Design review of a minibinder against a Capnocytophaga HTH LytTR-type domain-containing protein

Target sequence: MISKEITQRIDQFFATLPSDSLGACREQWVAFVQMYAQNYHIQQQKIERLALKTTEGIELIPIANILYLQSDKGYTTFFLKGREKILVSKVLKSFEELLPASQFVHCHQSYLVNSHYIKKYLKEGILELITGERIPVAERRREQVQQWLMGSE

Starting binder, 70 residues: MSESELKKIANEIAEILKEKIKEGMSPEEMLEAIIEYLEDAKENGGMSKKEIAKIFQEILKQLKEFLKSQ

The two are predicted to dock like this:
Amino acid sequence: MISKEITQRIDQFFATLPSDSLGACREQWVAFVQMYAQNYHIQQQKIERLALKTTEGIELIPIANILYLQSDKGYTTFFLKGREKILVSKVLKSFEELLPASQFVHCHQSYLVNSHYIKKYLKEGILELITGERIPVAERRREQVQQWLMGSE
Amino acid sequence: MSESELKKIANEIAEILKEKIKEGMSPEEMLEAIIEYLEDAKENGGMSKKEIAKIFQEILKQLKEFLKSQ
């Protein structure tokens, strides 16, 4: 990720430091670069966007703003933060393939839920979202969803 | 320059850089910014090589702690 020009500038800077400080400074620098790059990568995932073709045109929505998807026959409704929703004339499965499988759980034939918004998995097979929505988990998927949530990182 | 004065300068620079982190500055831009602030402190602040090394280490310490708290 770091360009050759910036690496050369960094090396020139280190050449100006006292020799008894070089080891400690380089060690701290390497640790910082690693942490910052990881932090930046996580933040970039939060601004990742999905392009949705609607009757009005193309909408670009941040994946982080998607609470859940609900299917109805040939249509899928995206439920977003702020009570906004977007209707798309595509089946739920097509979006399951586009969205991060590590983040979205297909808990019911009609629902695909962003696990980042799940607050609780209740005994009666309900996913309660941080925003208050209650999403059913199909009976045959309850064990698999439980294992998915307990094993996800 | 005293240890407390060096730490004060490092704190001022670290706070500016924390704001840039919150604004989403890229890794390449952040690394360049750190070096630019230190070069400026060296040239325009009249600081020794030893003083710059101390400020550098303190800045990185504070930025790493800030990133962990995110």
């Amino acid at each position: 990720m770091i360009s050759k020009e910036i690496t050369q500038r960094i090396d020139q800077f280190f050449a100006t430091l006292p020799s008894d400080s070089l080891g400690a400074c380089r060690e701290q620098w390497v640790a910082f670069v690693q942490m910052y790059a990881q932090n930046y990568h996580i933040q970039q995932q939060k601004i990742e966007r999905l392009a949705l073709k609607t009757t009005e045109g193309i909408e670009l929505i941040p994946i982080a703003n998607i609470l859940y998807l609900q299917s109805d026959k040939g249509y899928t409704t995206f439920f977003l933060k702020g009570r906004e929703k977007i209707l798309v004339s595509k089946v739920l499965k097509s979006f399951e393939e586009l969205l991060p499988a590590s983040q979205f759980v297909h808990c019911h034939q009609s629902y695909l839920v962003n696990s980042h918004y799940i607050k609780k998995y209740l005994k009666e097979g309900i996913l309660e979202l941080i925003t208050g929505e209650r999403i059913p988990v199909a009976e045959r998927r309850r064990e698999q969803v439980q294992q998915w949530l307990m094993g996800s990182e | 320059m005293s240890e407390s004065e060096l730490k004060k300068i490092a704190n001022e620079i670290a706070e500016i850089l924390k704001e840039k982190i919150k604004e989403g500055m890229s890794p390449e831009e952040m690394l360049e910014a750190i070096i630019e602030y230190l070069e400026d402190a060296k040239e325009n602040g009249g600081m020794s090589k030893k003083e710059i090394a101390k400020i550098f280490q303190e800045i990185l310490k504070q930025l790493k702690e800030f990133l962990k708290s995110q």

The site was a largely helical surface near the target's N-terminus, with a hydrophobic stretch formed by F13, W29, F32, M35 and Y36. The binder covered it mainly with its second and third helices. Around this stretch, binder glutamates paired with target R9, and other binder side chains reached target S3, T16, P18 and Q28.

All structures and effects on binding were computed from predictions of the interface, and none was measured. Each mutant was built on the best design so far and compared with it, and mutation positions refer to the binder.

1. K to Y at position 42 was predicted to weaken binding sharply. The lysine, on helix 2, had hydrogen-bonded to target T16, whereas the tyrosine found no stable partner. Binder E28 also lost its hydrogen bond to target S3. A rigid ring may have suited this polar edge less than a flexible amine, and the starting design was retained.

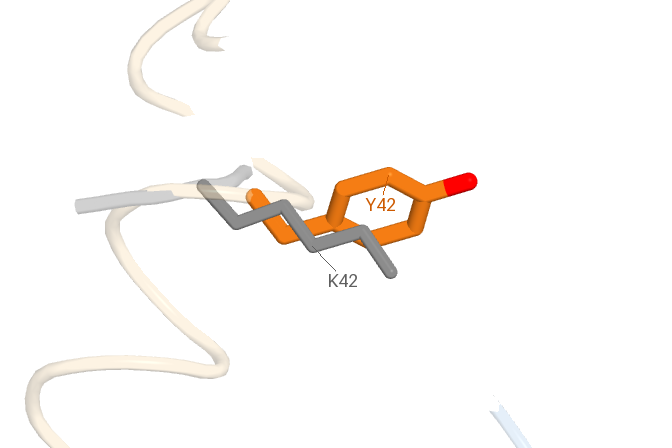
K to Y at binder position 42, with the old binder overlaid on the new pose, the old side chain gray and the new one orange; target residues, blue in close-ups, are too distant to appear here. Only one of the repeated predictions is pictured each time, with dashes for its possible hydrogen bonds; some don't hold up in repeat predictions, and the text doesn't count them.

2. With I to V at position 35 and K to T at position 68, predicted affinity was lower. On helix 2, valine still met target R9 and F13 but no longer reached W29. Near the end of helix 3, threonine only grazed target M35, which the lysine had lain against. Both shorter side chains gave up packing, so either could have been responsible. Neither was kept.

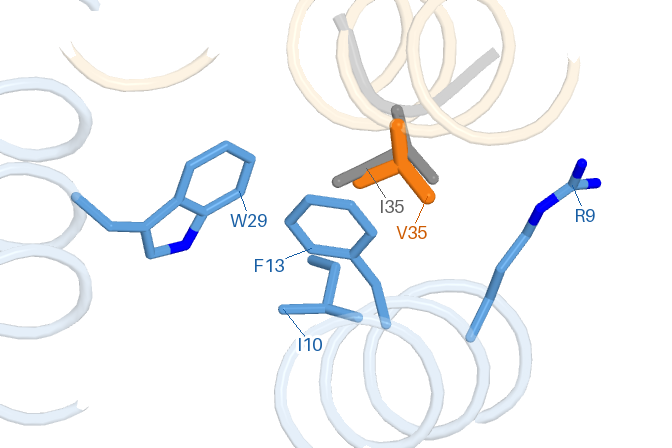
I to V at binder position 35, with target R9, I10, F13 and W29.

3. E to Y at position 28 together with E to D at position 39 gave a much lower predicted affinity. At the start of helix 2, tyrosine stayed against target I6 but lacked the glutamate's hydrogen bond to S3. Further along, aspartate lost the salt bridge to target R9, presumably for want of reach. The two effects could not be separated, and the pair was discarded.

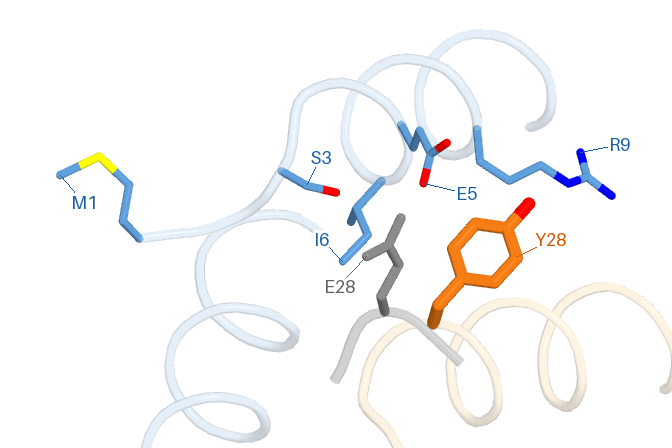
E to Y at binder position 28, with target M1, S3, E5, I6 and R9.

4. K to R at position 49 left predicted affinity essentially unchanged. Like lysine, the arginine on helix 3 rested against target P18, and it added hydrogen bonds to the backbone of T16 and L17. Such bonds at an exposed loop compete with water, which may be why they brought no clear benefit. The lysine stayed.

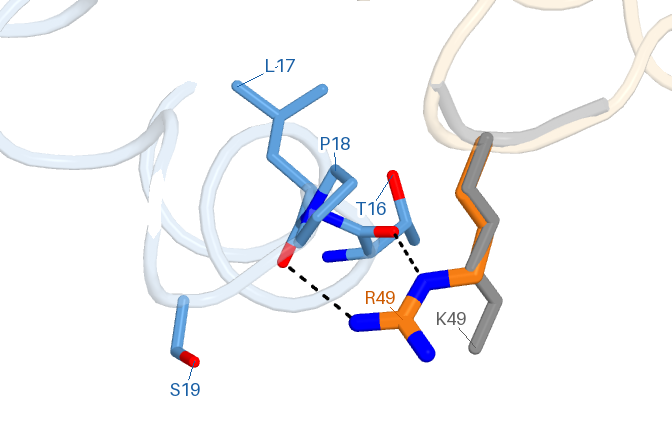
K to R at binder position 49, with target T16, L17, P18 and S19.

5. P to A at position 27, combined with K to R at position 64, was predicted to weaken binding. Proline had capped helix 2 against target Y36 and Y40, and alanine kept only Y36. On helix 3, arginine added target A31 to the lysine's contacts with F32 and M35. Lost ring packing or a bulkier charge on a nonpolar patch could have explained the result. Both were dropped.

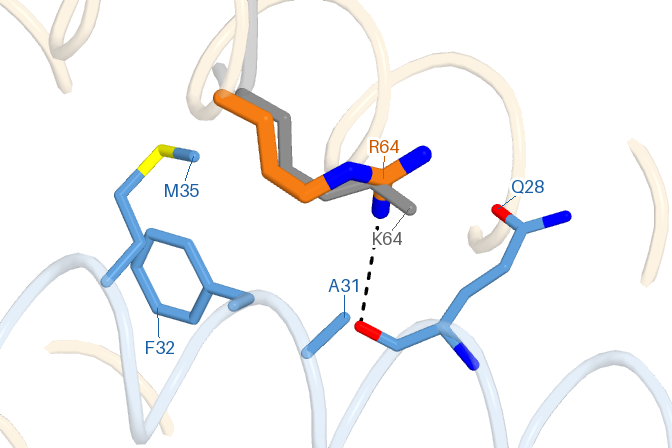
K to R at binder position 64, with target Q28, A31, F32 and M35.

6. Predicted affinity fell with K to Y at position 68. Tyrosine lay against target M35 just as lysine had, so the ring gained no new partner. Elsewhere, binder E36 lost its packing against target R9. The contacts offered no clear explanation, and the mutation was not adopted.

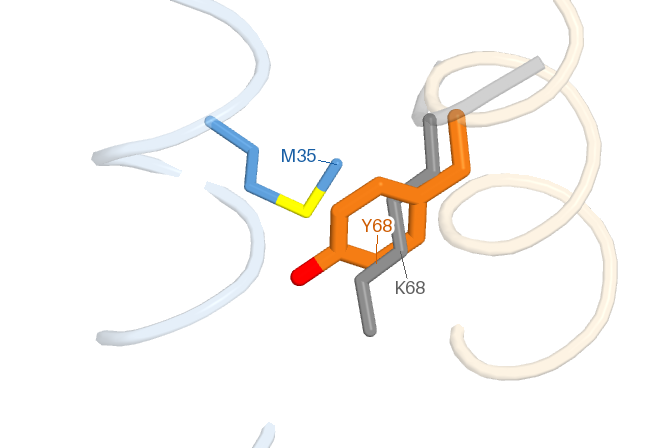
K to Y at binder position 68, with target M35.

7. I to E at position 34 and Q to D at position 57 were together predicted to weaken binding greatly. On helix 2, glutamate hydrogen-bonded to target W29 but gave up the isoleucine's contact with F32, placing a charge in a hydrophobic area where shedding water is probably costly. On helix 3, aspartate scarcely reached target C25 and Q28 and lost the glutamine's hydrogen bond to Q28. The pair was rejected.

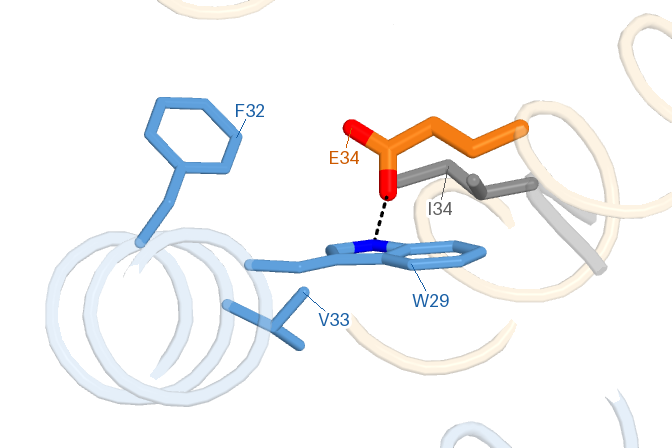
I to E at binder position 34, with target W29, F32 and V33.

8. For K to D at position 49, predicted affinity was far lower. Aspartate still touched target P18, but distant contacts disappeared, including binder M30 with target F32 and binder E28 with target S3. Since lysine and arginine had performed alike, this spot probably favored a long, positive side chain over an acid near the loop's backbone carbonyls. Lysine was retained.

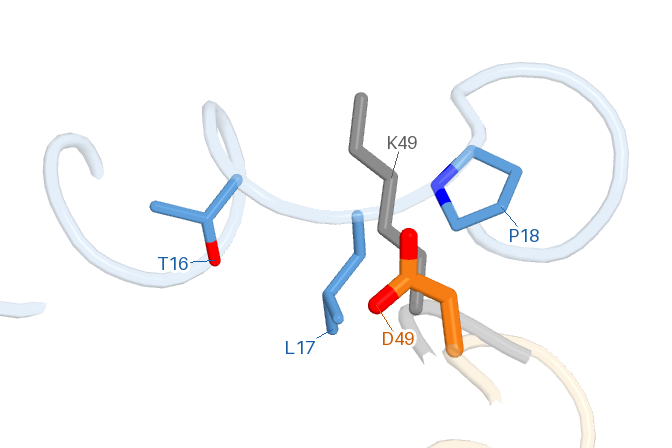
K to D at binder position 49, with target T16, L17 and P18.

9. L to W at position 38 brought a large drop in predicted affinity. The helix 2 leucine had packed against target F13, and tryptophan reached L17 and L22 as well. However, the binder shifted on the target, and binder L31 lost target I2 and W29. The indole was probably too large for the original fit, so it was not kept.

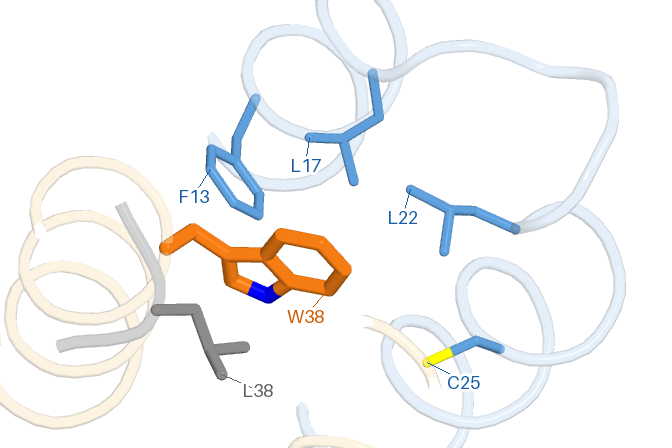
L to W at binder position 38, with the old binder overlaid on the new pose and target F13, L17, L22 and C25.

10. L to A at position 31 was predicted to strengthen binding. The helix 2 leucine had touched target I2, W29, F32 and V33, while alanine touched only W29. Nearby, binder E32 gained target I6 and binder P27 gained target A37, although the latter contact had also appeared in poorer mutants. The leucine may have been crowded, with a methyl group letting the helix settle better. This became the best design so far.

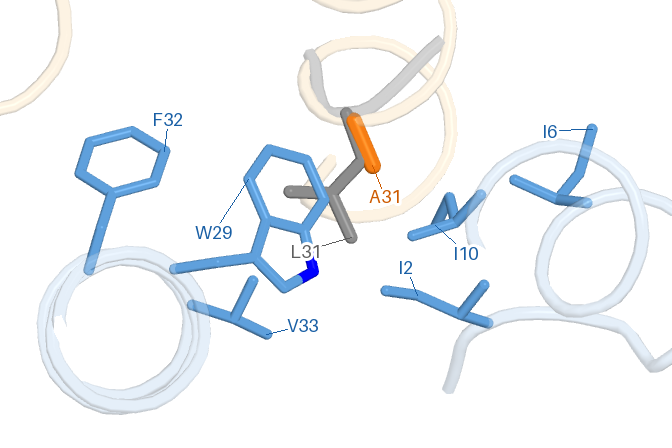
L to A at binder position 31, with target I2, I6, I10, W29, F32 and V33.

11. Adding M to V at position 25 and F to R at position 56 made predicted affinity much lower. Valine, in the loop before helix 2, preserved the backbone hydrogen bond to target Y36. On helix 3, arginine abandoned the phenylalanine's site among target F13, F14, C25 and W29 for L22 and the backbone of S21, and the binder moved. Losing this aromatic packing was the likelier cause, though it was not tested alone. Neither mutation was carried forward.

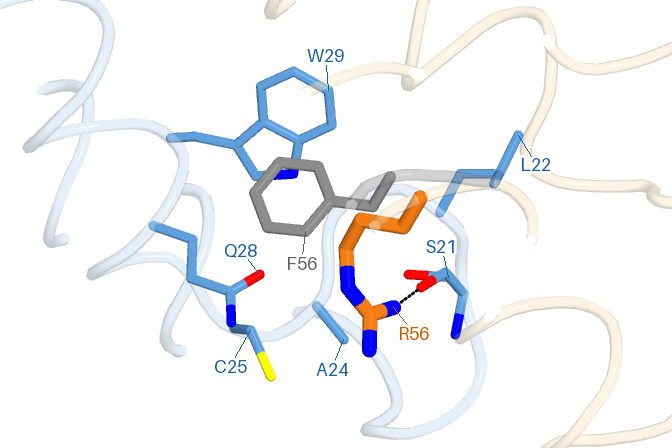
F to R at binder position 56, with the old binder overlaid on the new pose and target S21, L22, A24, C25, Q28 and W29.

12. L to Y at position 67 was predicted to weaken binding severely. Near the end of helix 3, tyrosine kept the leucine's contacts with target M35, Y36 and N39 but not F32. Binder K68 also lost target M35, and binder Q57 lost its hydrogen bond to target Q28. The larger ring may have disturbed how the helix lay, and leucine was retained.

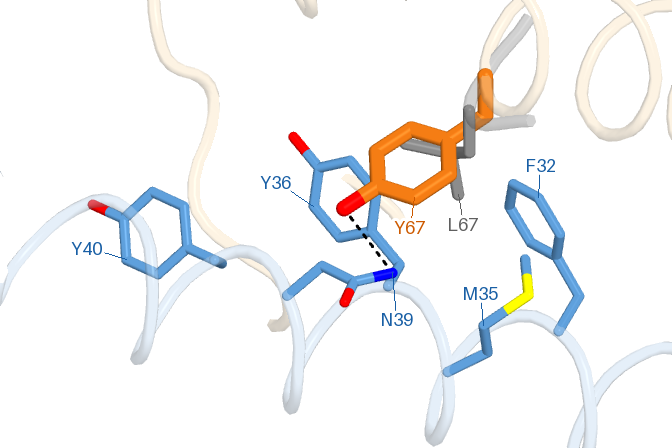
L to Y at binder position 67, with target F32, M35, Y36, N39 and Y40.

13. A to P at position 31 with L to I at position 63 lowered predicted affinity. Proline kept target W29 and added I2, while isoleucine on helix 3 met target F32 as leucine had. Binder E28 swung from target S3 and I6 to M1. Proline lacks a backbone NH and may have strained helix 2, but the isoleucine could also have contributed. Both were set aside.

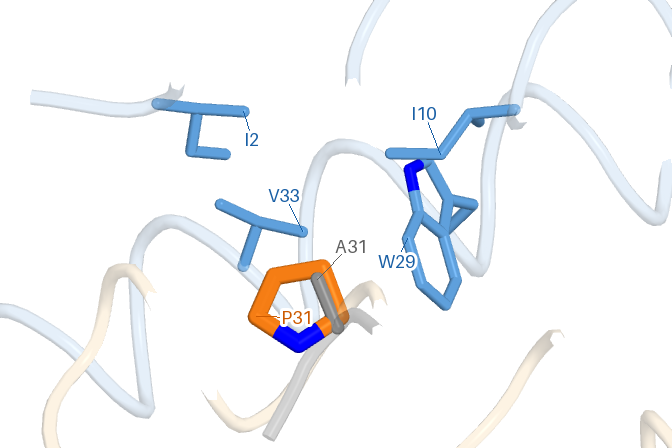
A to P at binder position 31, with target I2, I10, W29 and V33.

14. The mutant with S to L at position 26 and E to D at position 28 had a lower predicted affinity. Leucine touched target Y40, as the loop serine had. Aspartate hydrogen-bonded to the backbone of target I2 and S3 and still packed against I2 and I6. Serine just before a helix often caps it, which leucine cannot do, but the contacts did not settle the cause. The pair was not kept.

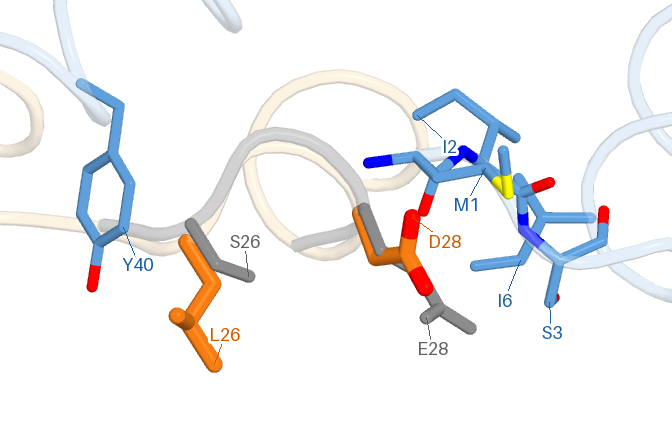
E to D at binder position 28 and S to L at position 26, with target M1, I2, S3, I6 and Y40.

15. E to D at position 28, this time with K to M at position 64, was predicted to strengthen binding. Aspartate hydrogen-bonded to both the side chain and the backbone of target S3 and stayed against I6. Methionine covered target A31, F32 and M35, as arginine had in mutant 5, but without a charge, which plausibly suited that nonpolar patch. Neither mutation could be credited alone. Both joined A at position 31 in the best design so far.

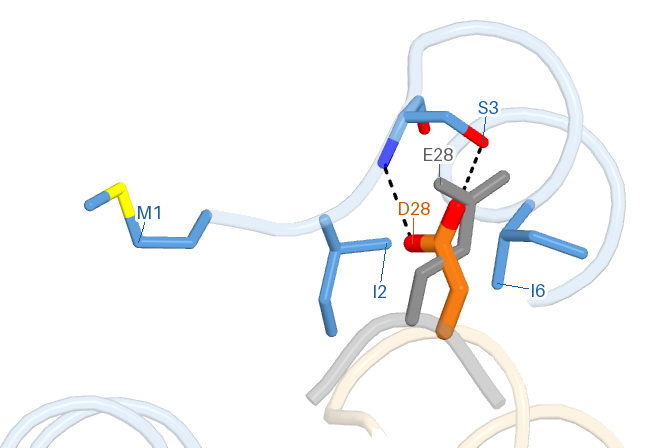
E to D at binder position 28, with target M1, I2, S3 and I6.

16. Predicted affinity declined with P to F at position 27 and E to A at position 32. Phenylalanine kept target Y36 but traded A37 and Y40 for I2, W29, F32 and V33, the residues that binder L31 had once touched. Alanine lost the glutamate's salt bridge to target R9 and most of its contact with I6. Renewed crowding or the missing charge pair could have been responsible, and both mutations were dropped.

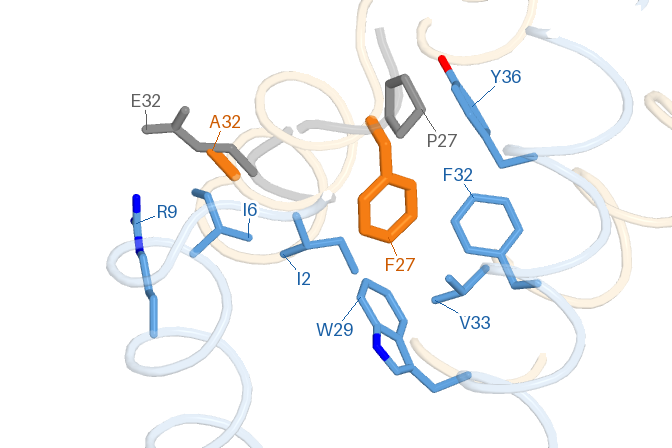
P to F at binder position 27 and E to A at position 32, with target I2, I6, R9, W29, F32, V33 and Y36.

17. L to I at position 67 made no appreciable difference to predicted affinity. Isoleucine kept target M35, Y36 and N39 and lost F32, just as tyrosine had. This suggested that the tyrosine's penalty came from its bulk or polarity more than from the missing F32 contact. With nothing gained, leucine stayed.

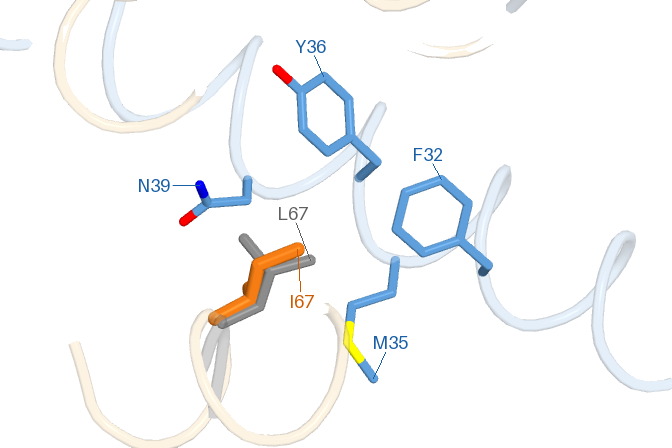
L to I at binder position 67, with target F32, M35, Y36 and N39.

18. I to L at position 35 plus K to S at position 50 was predicted to leave binding about the same. Leucine kept target I10 and F13 and added R9, while binder E36 lost its salt bridge to R9. On helix 3, serine, like lysine, was only marginally near target P18. A similar-sized hydrophobic residue and a peripheral change seemed tolerable together, but they were not adopted.

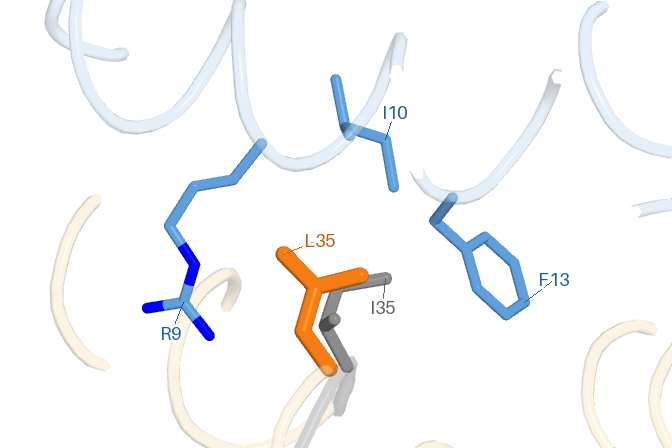
I to L at binder position 35, with target R9, I10 and F13.

19. D to Y at position 28 was predicted to weaken binding. Tyrosine lay against target S3 and I6 but made none of the aspartate's hydrogen bonds to S3. As a single mutation, it supported the inference from mutant 3 that this end of the target helix preferred a carboxylate to a ring. Aspartate was retained.

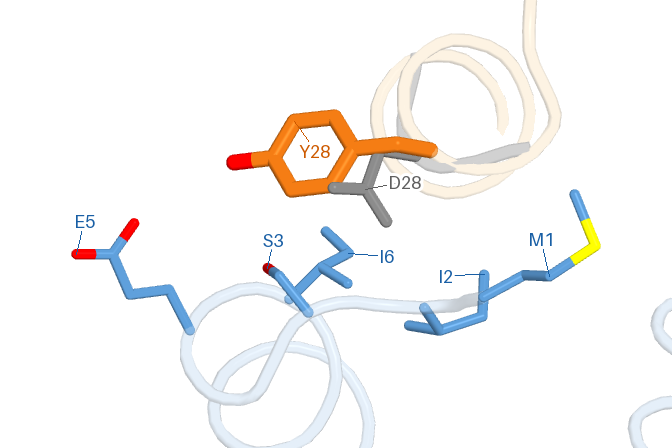
D to Y at binder position 28, with target M1, I2, S3, E5 and I6.

The best design overall was mutant 15, carrying E to D at position 28, L to A at position 31 and K to M at position 64. Its modelled interface was confident, and its predicted affinity was much higher than that of the starting design.

Final binder: MSESELKKIANEIAEILKEKIKEGMSPDEMAEAIIEYLEDAKENGGMSKKEIAKIFQEILKQLMEFLKSQ

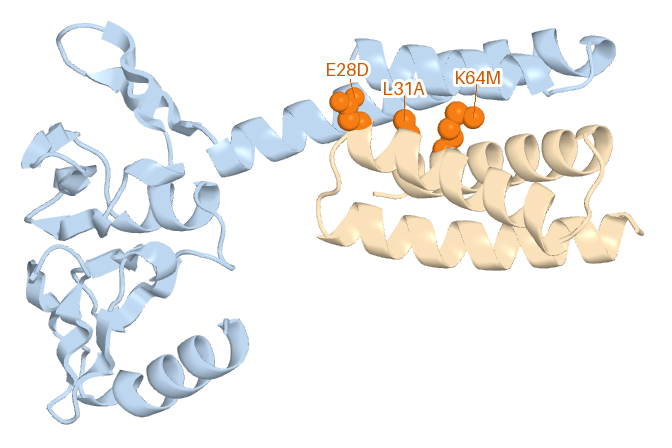
The final complex, with the target pale blue, the binder pale orange and the side chains that differ from the start as orange spheres.

Against this target, the predictions favored a close-fitting hydrophobic center. Binder F56 packed against target F13, F14, C25 and W29, supported by aliphatic side chains at binder positions 34, 35, 38, 60 and 63. Position 31 did best with a small residue, and position 67 accepted leucine or isoleucine. The best design also placed binder P27 against target Y36 and Y40, and an uncharged methionine at position 64 over target A31, F32 and M35.

At the edges, the predictions favored an acid at binder position 28 to hydrogen-bond with target S3, glutamates at positions 32 and 39 facing target R9, and lysine or arginine at position 49 beside target P18. They disfavored large aromatics at binder positions 28, 38, 42, 67 and 68 and aspartate at position 49. Charges at positions 34 and 56 also looked best avoided, although that evidence, like the evidence for positions 27, 32, 39 and 64, came only from paired mutations.